# Mutating a minibinder against a Mucilaginibacter DNA-binding response regulator

Target sequence: MNKHIVIIEDDQEILDLLTESLSRGGYRVTPLRHIRTFEELIDLAPDAYIIDELLPVINGHIICMILKSKPQTKNTPVLLISGDHRLEHVASLCEADDYLHKPFDAYHELPERLRSLIGSTEIVNDGNA

Starting binder, the first reference: MEEEVELTEADRRYIRRQMERIARNFDIESPEELEEIREILERIRRREKREERRRRRRARRRR

A model of the two together, with the target as the first chain:
Amino acid sequence: MNKHIVIIEDDQEILDLLTESLSRGGYRVTPLRHIRTFEELIDLAPDAYIIDELLPVINGHIICMILKSKPQTKNTPVLLISGDHRLEHVASLCEADDYLHKPFDAYHELPERLRSLIGSTEIVNDGNA
Amino acid sequence: MEEEVELTEADRRYIRRQMERIARNFDIESPEELEEIREILERIRRREKREERRRRRRARRRR
């Protein structure tokens, strides 16, 4: 029923904002500040990933390419986010499905991009205003 | 098919450093997983170099 979104973002304030906004949009959200294995990320099997490009250990576009290399996740949409103006270029190198430059409207712009990525006929915005 | 692009020694050093950071901070489940990650890093780097070459060729011809 509710689409599942995994968010990888090391800034807790940003992660909380994105989680709140998408939960209000009717998504089930798994927020991650850290990952310990790539298998745990793959095993979550969400309907889409949102990945910050600038993470402490590994850049988000590398995580994106790992996900695109696995049968389980190669067809799962990945939205790359960053404040870096080179984001479009980086997204093209890793086969990201879309990208958003920070800052963006978490309550309107972000849910609309996810709807486009996942498919509009299966998104349910039940009870969120 | 993608164009073959040679990785320089600087590229290989960069990839080695990334591999060391990944191995230090992630629980890599097998040597095979680590090798797959290295191949991905090489592929990303080759794509970047091919795109740079194409941009240079287009800029030169457009004149």

Nothing was tested in the laboratory, so all structures and effects on binding are computed predictions.

## Step 1: Glu29Ser, Leu41Met, Arg43Phe and Glu48Gln

The binder's loop residue Glu29 lay near the target's like-charged Glu39, while Leu41, Arg43 and Glu48, in its second helix, touched target Ile62, Met65 and Leu93, respectively. Predicted binding was diminished by the four mutations. Ser29 had no steady partner, Met41 and Phe43 kept the old contacts, and Gln48 only grazed Leu93. Binder Phe26 also lost target Val57, so thinner packing may have outweighed any relief of repulsion.

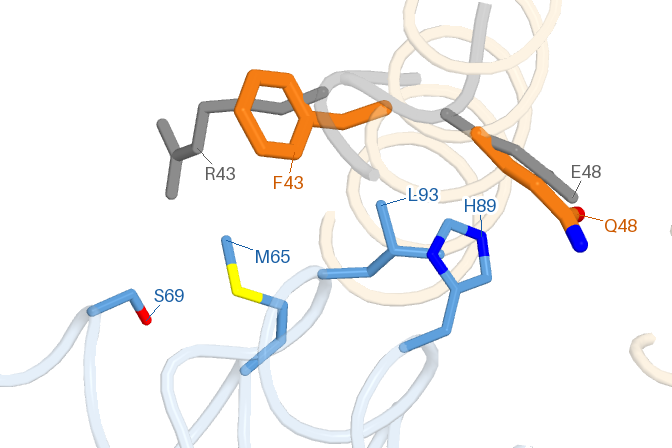
Glu48Gln and Arg43Phe with target Met65, Ser69, His89 and Leu93; old side chains are gray, new ones orange and target residues blue. Only one of the repeated predictions is pictured each time, with dashes for its possible hydrogen bonds; the text goes by what most predictions agree on, which may be fewer bonds.

## Step 2: Asn25His

Asn25, in the binder's first helix, rested against target Val57. The variant seemed, by prediction, to bind less strongly than the reference. His25 still reached Val57, but hydrogen bonds from binder Arg21 and Asp27 to the backbone of target Pro56 and Arg36 disappeared. The bulkier ring may have displaced its neighbors.

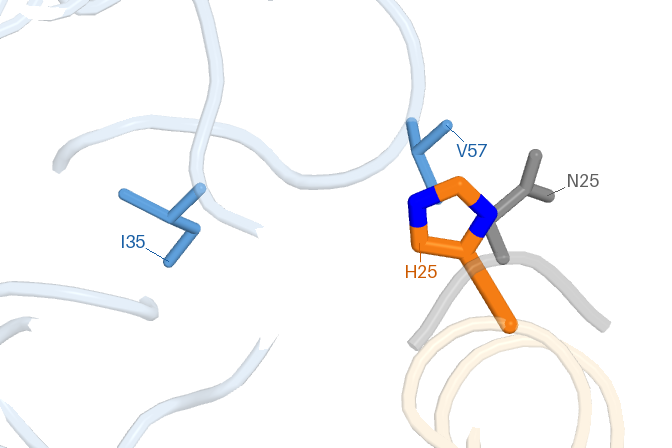
Asn25His with target Ile35 and Val57.

## Step 3: Phe26Ile, Glu29Leu, Arg43Glu and Glu51Leu

In the binder's loop, Phe26 touched target Ile35, Arg36, Phe38, Val57 and Ile58, and Glu29 lay near target Glu39. Binder Arg43 met target Met65, and Glu51 brushed target His89. In the model, the variant looked like a worse binder than the reference. Ile26 reached only target Ile35, Thr37 and Phe38, Leu29 found Phe38, and Glu43 and Leu51 made glancing contacts. No single mutation could be blamed.

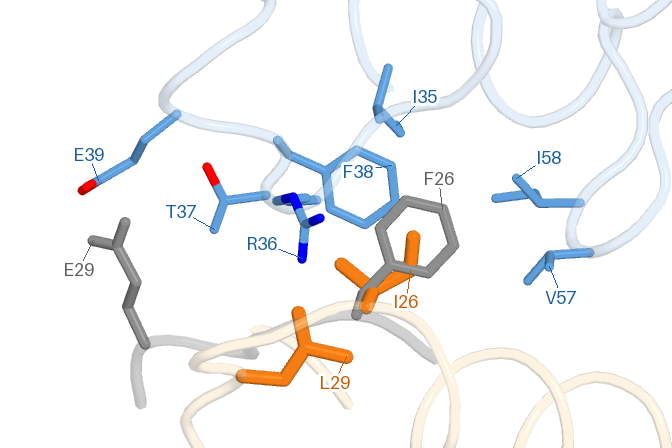
Phe26Ile and Glu29Leu with target Ile35, Phe38, Glu39, Val57 and Ile58.

## Step 4: Ile22Leu

Ile22, in the binder's first helix, lay against target Phe38 and Ile58. With the mutation made, the reference was predicted to remain the better binder. Leu22 kept only Ile58. Since the two side chains are isomers, shape probably mattered, perhaps isoleucine's branch close to the backbone.

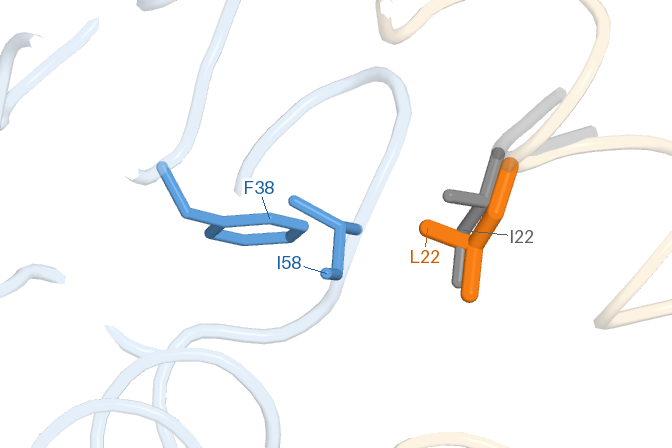
Ile22Leu with target Phe38 and Ile58.

## Step 5: Ile40Met

Ile40, in the binder's second helix, sat against Met65, Ile66 and Ser69 of a target helix. Introduced into the reference, the mutation produced a large loss in predicted binding. The variant could not be placed reliably, leaving no contacts to interpret. Flexible methionine may be a poor substitute for compact isoleucine here.

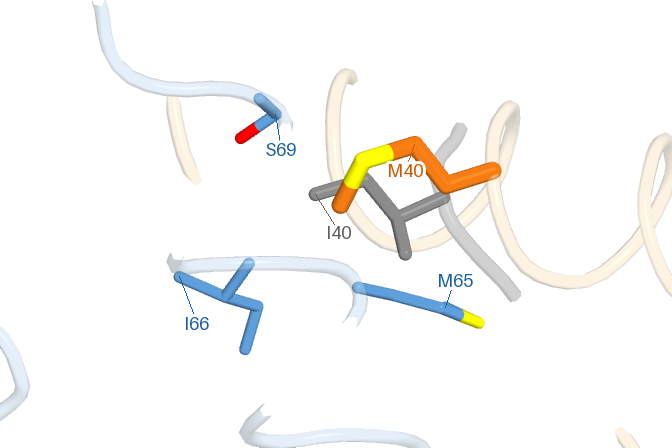
Ile40Met with target Met65, Ile66 and Ser69.

## Step 6: Leu41Tyr and Glu48Leu

Binder Leu41 and Glu48 touched target Ile62 and Leu93, respectively. Predicted binding was enhanced by the pair, and the variant became the reference. Both new residues kept those partners. Binder Ile40 gained target Ile62, while Ile44 exchanged it for target Leu93 and Cys94. The helix may have settled better into this hydrophobic surface, though neither mutation was tested alone.

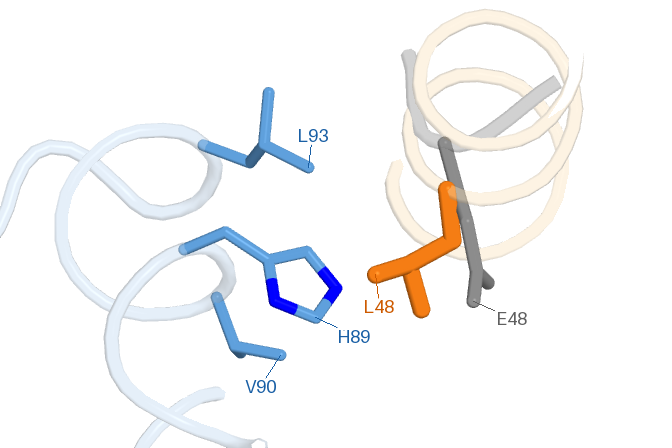
Glu48Leu with target His89, Val90 and Leu93.

## Step 7: Ile22Tyr and Arg47Val

Binder Ile22 now touched target Ile58. Arg47, in the second helix, lay against target Leu93, hydrogen-bonded to its backbone and formed a salt bridge with target Glu95. The variant seemed, by prediction, to bind far less strongly than the reference. No trustworthy arrangement emerged. Tyrosine may have been too bulky, and valine cannot make arginine's polar bonds, so either could have been responsible.

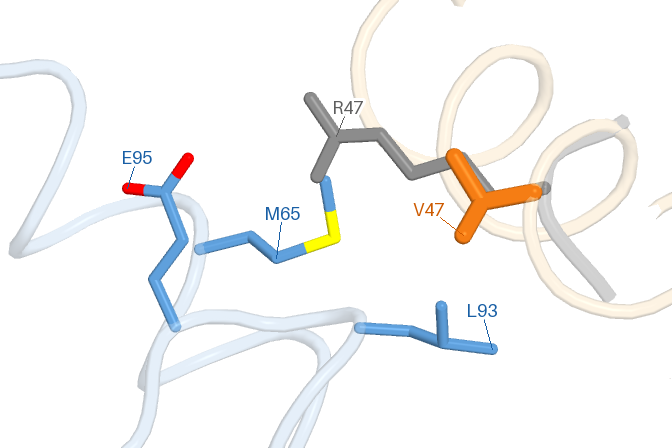
Arg47Val, laid onto the earlier design's pose, with target Met65, Leu93 and Glu95.

## Step 8: Ile44Phe and Arg47Met

Binder Ile44 contacted target His61, Met65, Leu93 and Cys94, beside Arg47 and its bonds to target Leu93 and Glu95. The modelled variant looked like neither a better nor a worse binder, and the reference stayed. Phe44 touched His61, Met65 and Leu93, while Met47 met Met65 and Leu93 without polar bonds. A gain and a loss might have cancelled.

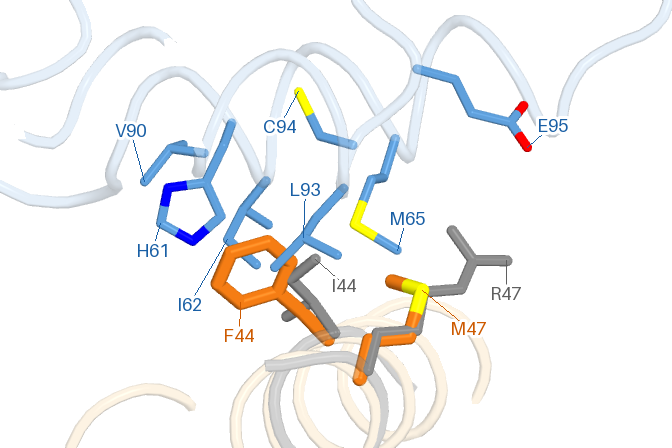
Ile44Phe and Arg47Met with target His61, Met65, Leu93, Cys94 and Glu95.

## Step 9: Ile44Phe

Binder Ile44, touching target His61, Met65, Leu93 and Cys94, was now mutated alone. The reference was predicted to be outperformed, and Phe44 was carried forward. Its ring kept all these partners and probably filled the hydrophobic site more completely, although binder Asp27 lost its salt bridge to target Arg36. Comparison with step 8 suggested that giving up Arg47 had erased the benefit there.

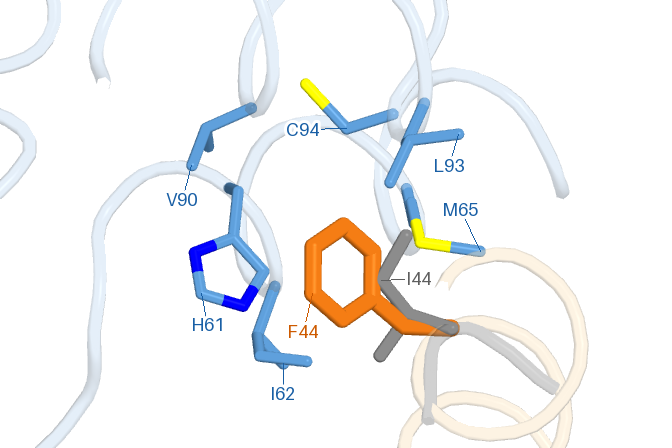
Ile44Phe with target His61, Met65, Leu93 and Cys94.

## Step 10: Glu29Ser and Ile37Glu

Binder Glu29 lay near target Glu39, and Ile37, in the second helix, rested on target Phe38. Together the mutations produced a large loss in predicted binding. The model found no dependable placement. A charge against the Phe38 ring was a plausible cause, but Ser29 had also appeared in the weaker variant of step 1.

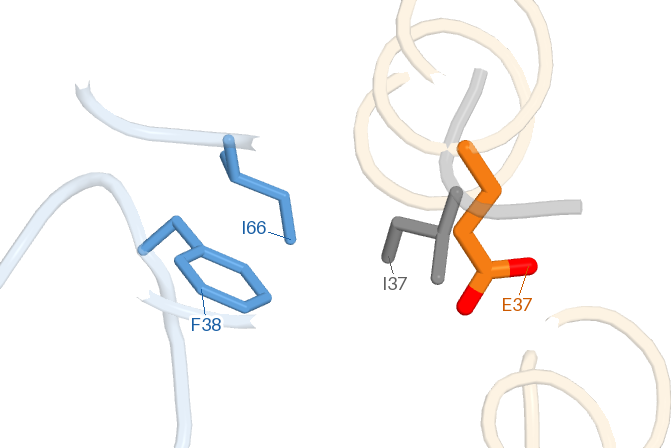
Ile37Glu with target Phe38 and Ile66.

## Step 11: Ile40Met, Arg43Glu, Phe44Tyr and Arg47Leu

Binder Ile40 touched target Ile62, Met65 and Ile66, and Arg43 touched Met65. Phe44 occupied the site around target His61 and Cys94, and Arg47 bonded to target Leu93 and Glu95. Predicted binding was greatly diminished. Met40 and Glu43 kept their partners, but Tyr44 hydrogen-bonded to His61 and left Met65 and Leu93, and Leu47 made no polar bonds. Earlier steps cast suspicion on Met40 and the missing arginine at 47, leaving tyrosine's effect uncertain.

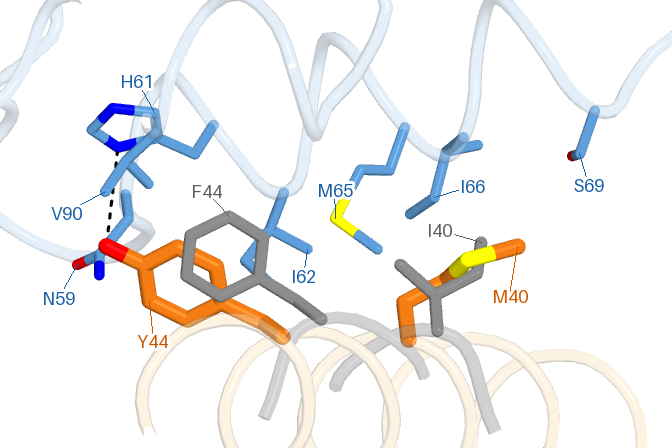
Phe44Tyr and Ile40Met with target His61, Ile62, Met65, Ile66 and Val90.

## Step 12: Phe26Met, Glu33Lys, Ile37Val and Glu51Tyr

Binder Phe26 and Ile37 shared target Phe38, Glu33 lay near the like-charged target Glu39, and Glu51 touched target His89. The variant seemed, by prediction, to bind about as strongly as the reference and was not kept. Met26 retained most of the ring's partners, and Val37 still met Phe38. Lys33 formed a salt bridge with Glu39, and Tyr51 a hydrogen bond with His89. Either these bonds added little or the smaller hydrophobic residues offset them.

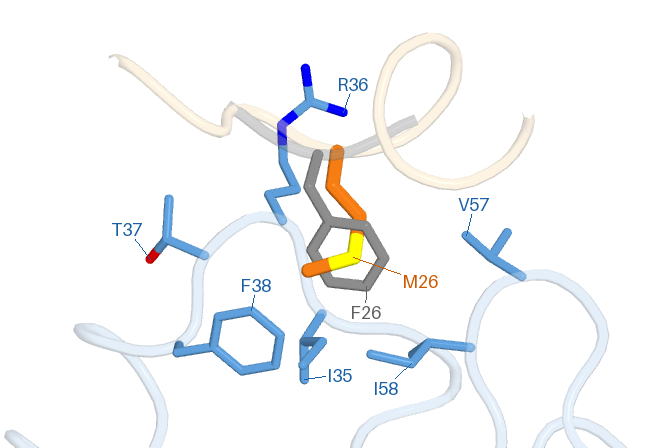
Phe26Met with target Ile35, Arg36, Thr37, Phe38, Val57 and Ile58.

## Step 13: Asp27Gly

Asp27, in the binder's loop, shared a backbone-to-backbone hydrogen bond with target Arg36. In the model, the variant looked like a much worse binder than the reference. Gly27 kept that bond, so the contacts did not explain the loss. Glycine may have loosened the loop, or a negative charge near Arg36 may have helped even without a steady salt bridge.

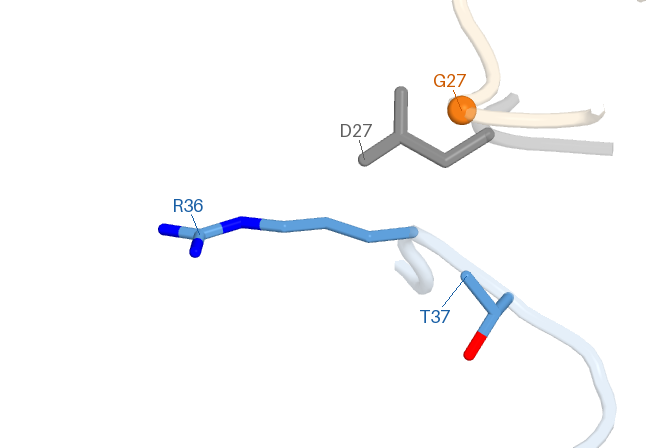
Asp27Gly with target Arg36 and Thr37.

## Step 14: Glu36Tyr

Glu36, in the binder's second helix, formed a salt bridge with target Lys70. The reference was predicted to be matched by the variant and was retained. Tyr36 hydrogen-bonded to target Ser69 instead, so one polar contact apparently served as well as the other.

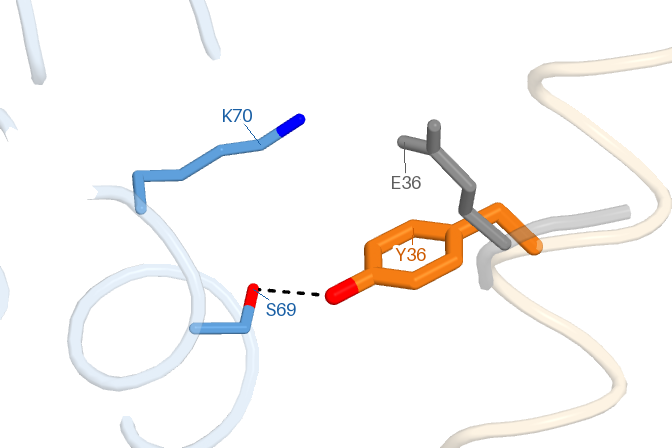
Glu36Tyr with target Ser69 and Lys70.

## Step 15: Arg55Gln

Arg55, late in the binder's second helix, only skimmed target His89. The mutation produced no net change in predicted binding and was not adopted. Gln55 was equally marginal, suggesting that this position contributed little.

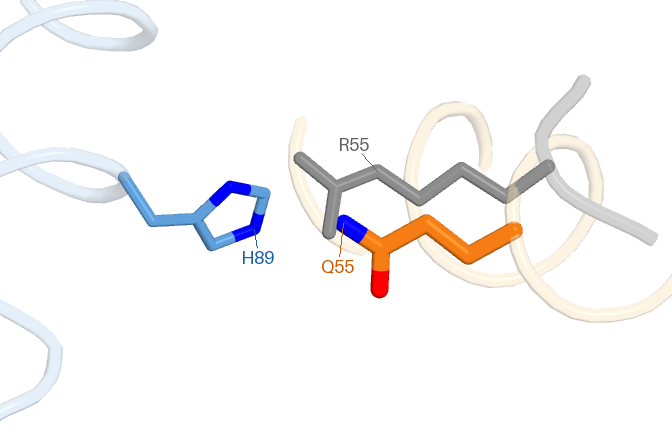
Arg55Gln with target His89.

## Step 16: Arg16Asp, Ile22Val, Phe26Ile and Leu48Glu

Binder Arg16, in the first helix, had no steady partner. Ile22 touched target Ile58, Phe26 spread over the patch around target Phe38 and Val57, and Leu48 met target Leu93. Predicted binding was enhanced, and this variant became the reference. Asp16 made no lasting contact, Val22 and Glu48 kept the old partners, and Ile26 retained just Phe38 and Val57. Binder Asp27 regained its salt bridge to target Arg36, and Ile28 reached Phe38. Smaller side chains may have let the loop settle, but no mutation could be credited alone, and Ile26 had also featured in the weaker variant of step 3.

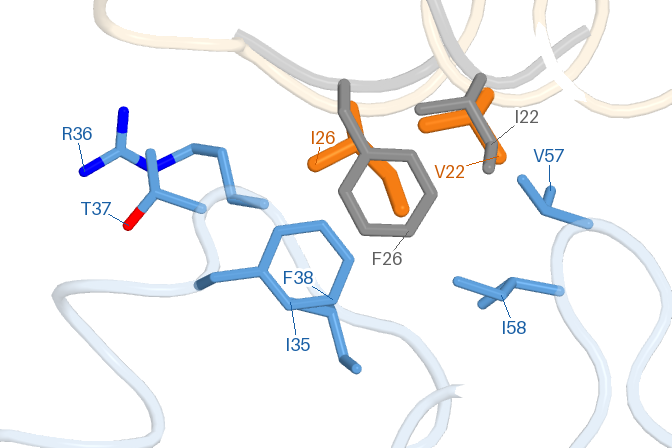
Phe26Ile and Ile22Val with target Arg36, Phe38, Val57 and Ile58.

## Step 17: Asp27Gln, Ile37Val, Phe44Leu and Arg47Gln

Binder Asp27 and Arg47 formed salt bridges with target Arg36 and Glu95, respectively. Ile37 touched target Phe38, and Phe44 touched target His61, Met65, Leu93 and Cys94. The variant seemed, by prediction, to bind far less strongly than the reference. Val37 kept its contact, but both bridges vanished, Gln47 scarcely reached Leu93, and Leu44 lost His61 and Cys94. These losses probably added up.

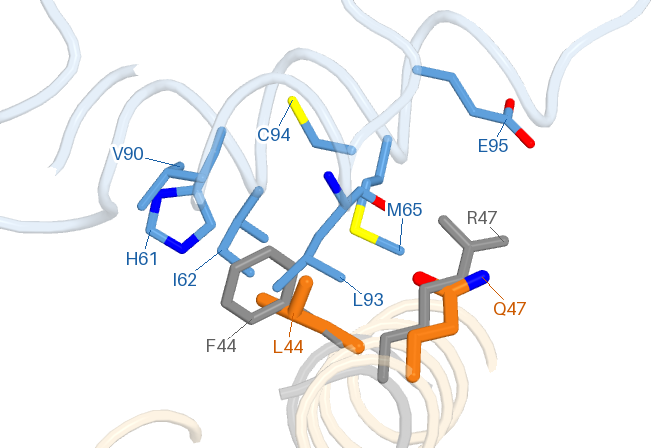
Phe44Leu and Arg47Gln with target His61, Met65, Leu93, Cys94 and Glu95.

## Step 18: Glu51Gln

Glu51, in the binder's second helix, brushed target His89 and Leu93. The modelled variant looked like neither a better nor a worse binder, and the reference stayed. Gln51 made the same faint contacts, so charge appeared unimportant at this edge.

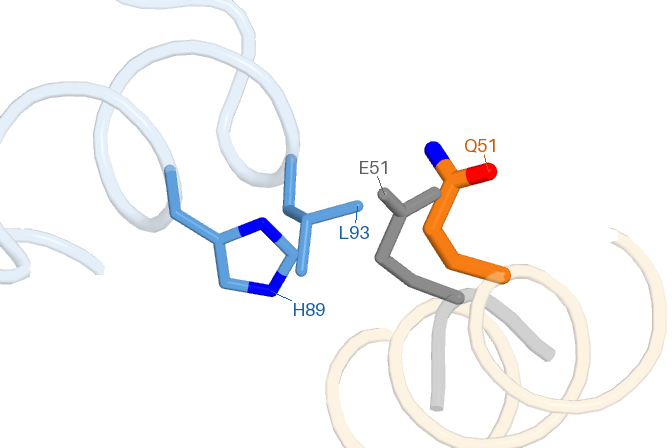
Glu51Gln with target His89 and Leu93.

## Step 19: Asn25Asp, Glu33Met, Ile40Val and Phe44Ile

Binder Asn25 touched target Val57, Glu33 grazed target Phe38, and Ile40 and Phe44 flanked target Met65. With these mutations made, the reference was predicted to remain by far the better binder. Asp25, Val40 and Ile44 kept their partners, and Met33 met target Phe38 and Lys70, but binder Asp27 lost its salt bridge. Smaller side chains probably filled the hydrophobic surface less well, consistent with step 9, and a charge beside Val57 may have added to the cost.

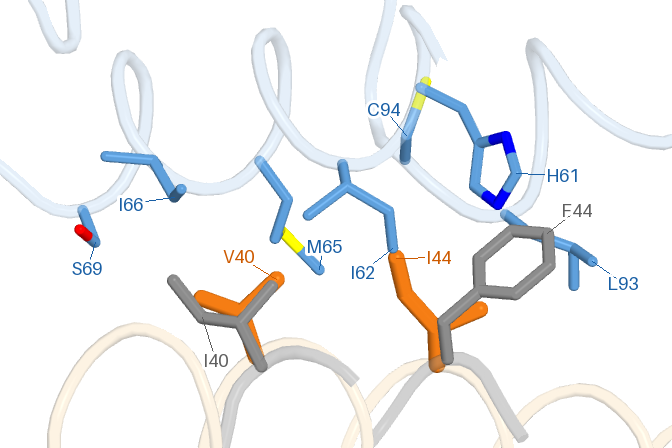
Phe44Ile and Ile40Val with target His61, Ile62, Met65, Ile66, Leu93 and Cys94.

## The final design

The best design came from step 16 and carried Arg16Asp, Ile22Val, Phe26Ile, Leu41Tyr and Ile44Phe, with position 48 back at glutamate. Its interface was modelled with confidence, and it was predicted to bind far better than the starting design.

Final binder: MEEEVELTEADRRYIDRQMERVARNIDIESPEELEEIREIYERFRRREKREERRRRRRARRRR

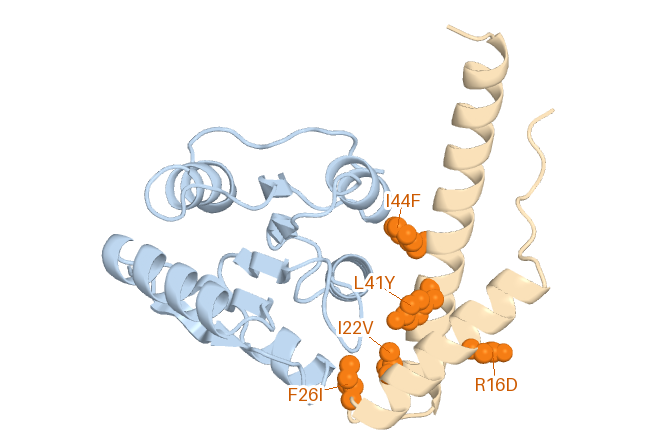
The final complex, with the target pale blue, the binder pale orange and side chains that differ from the start as orange spheres.

## What the target wanted from a binder

The predictions favored a hydrophobic face on the binder's second helix: Ile40 against target Ile62, Met65 and Ile66, and Phe44 among target His61, Met65, Leu93 and Cys94. Phe44 was the only gain traced to a single mutation, while Tyr41, against target Ile62, arrived in a pair. Arginine was preferred at 47, where it bonded to the backbone of target Leu93 and to Glu95.

Around target Phe38, Val57 and Ile58, the predictions favored valine or isoleucine at binder position 22, asparagine at 25, and nonpolar residues at 26 and 37, with Asp27 facing target Arg36. Binder positions 36, 51 and 55 tolerated the single substitutions tried, without gain.

The clearest things to avoid were Met40 and Gly27, followed by Leu22 and His25. Combined mutations also argued, less directly, against replacing Arg47, shrinking Phe44 or placing a charge at 37.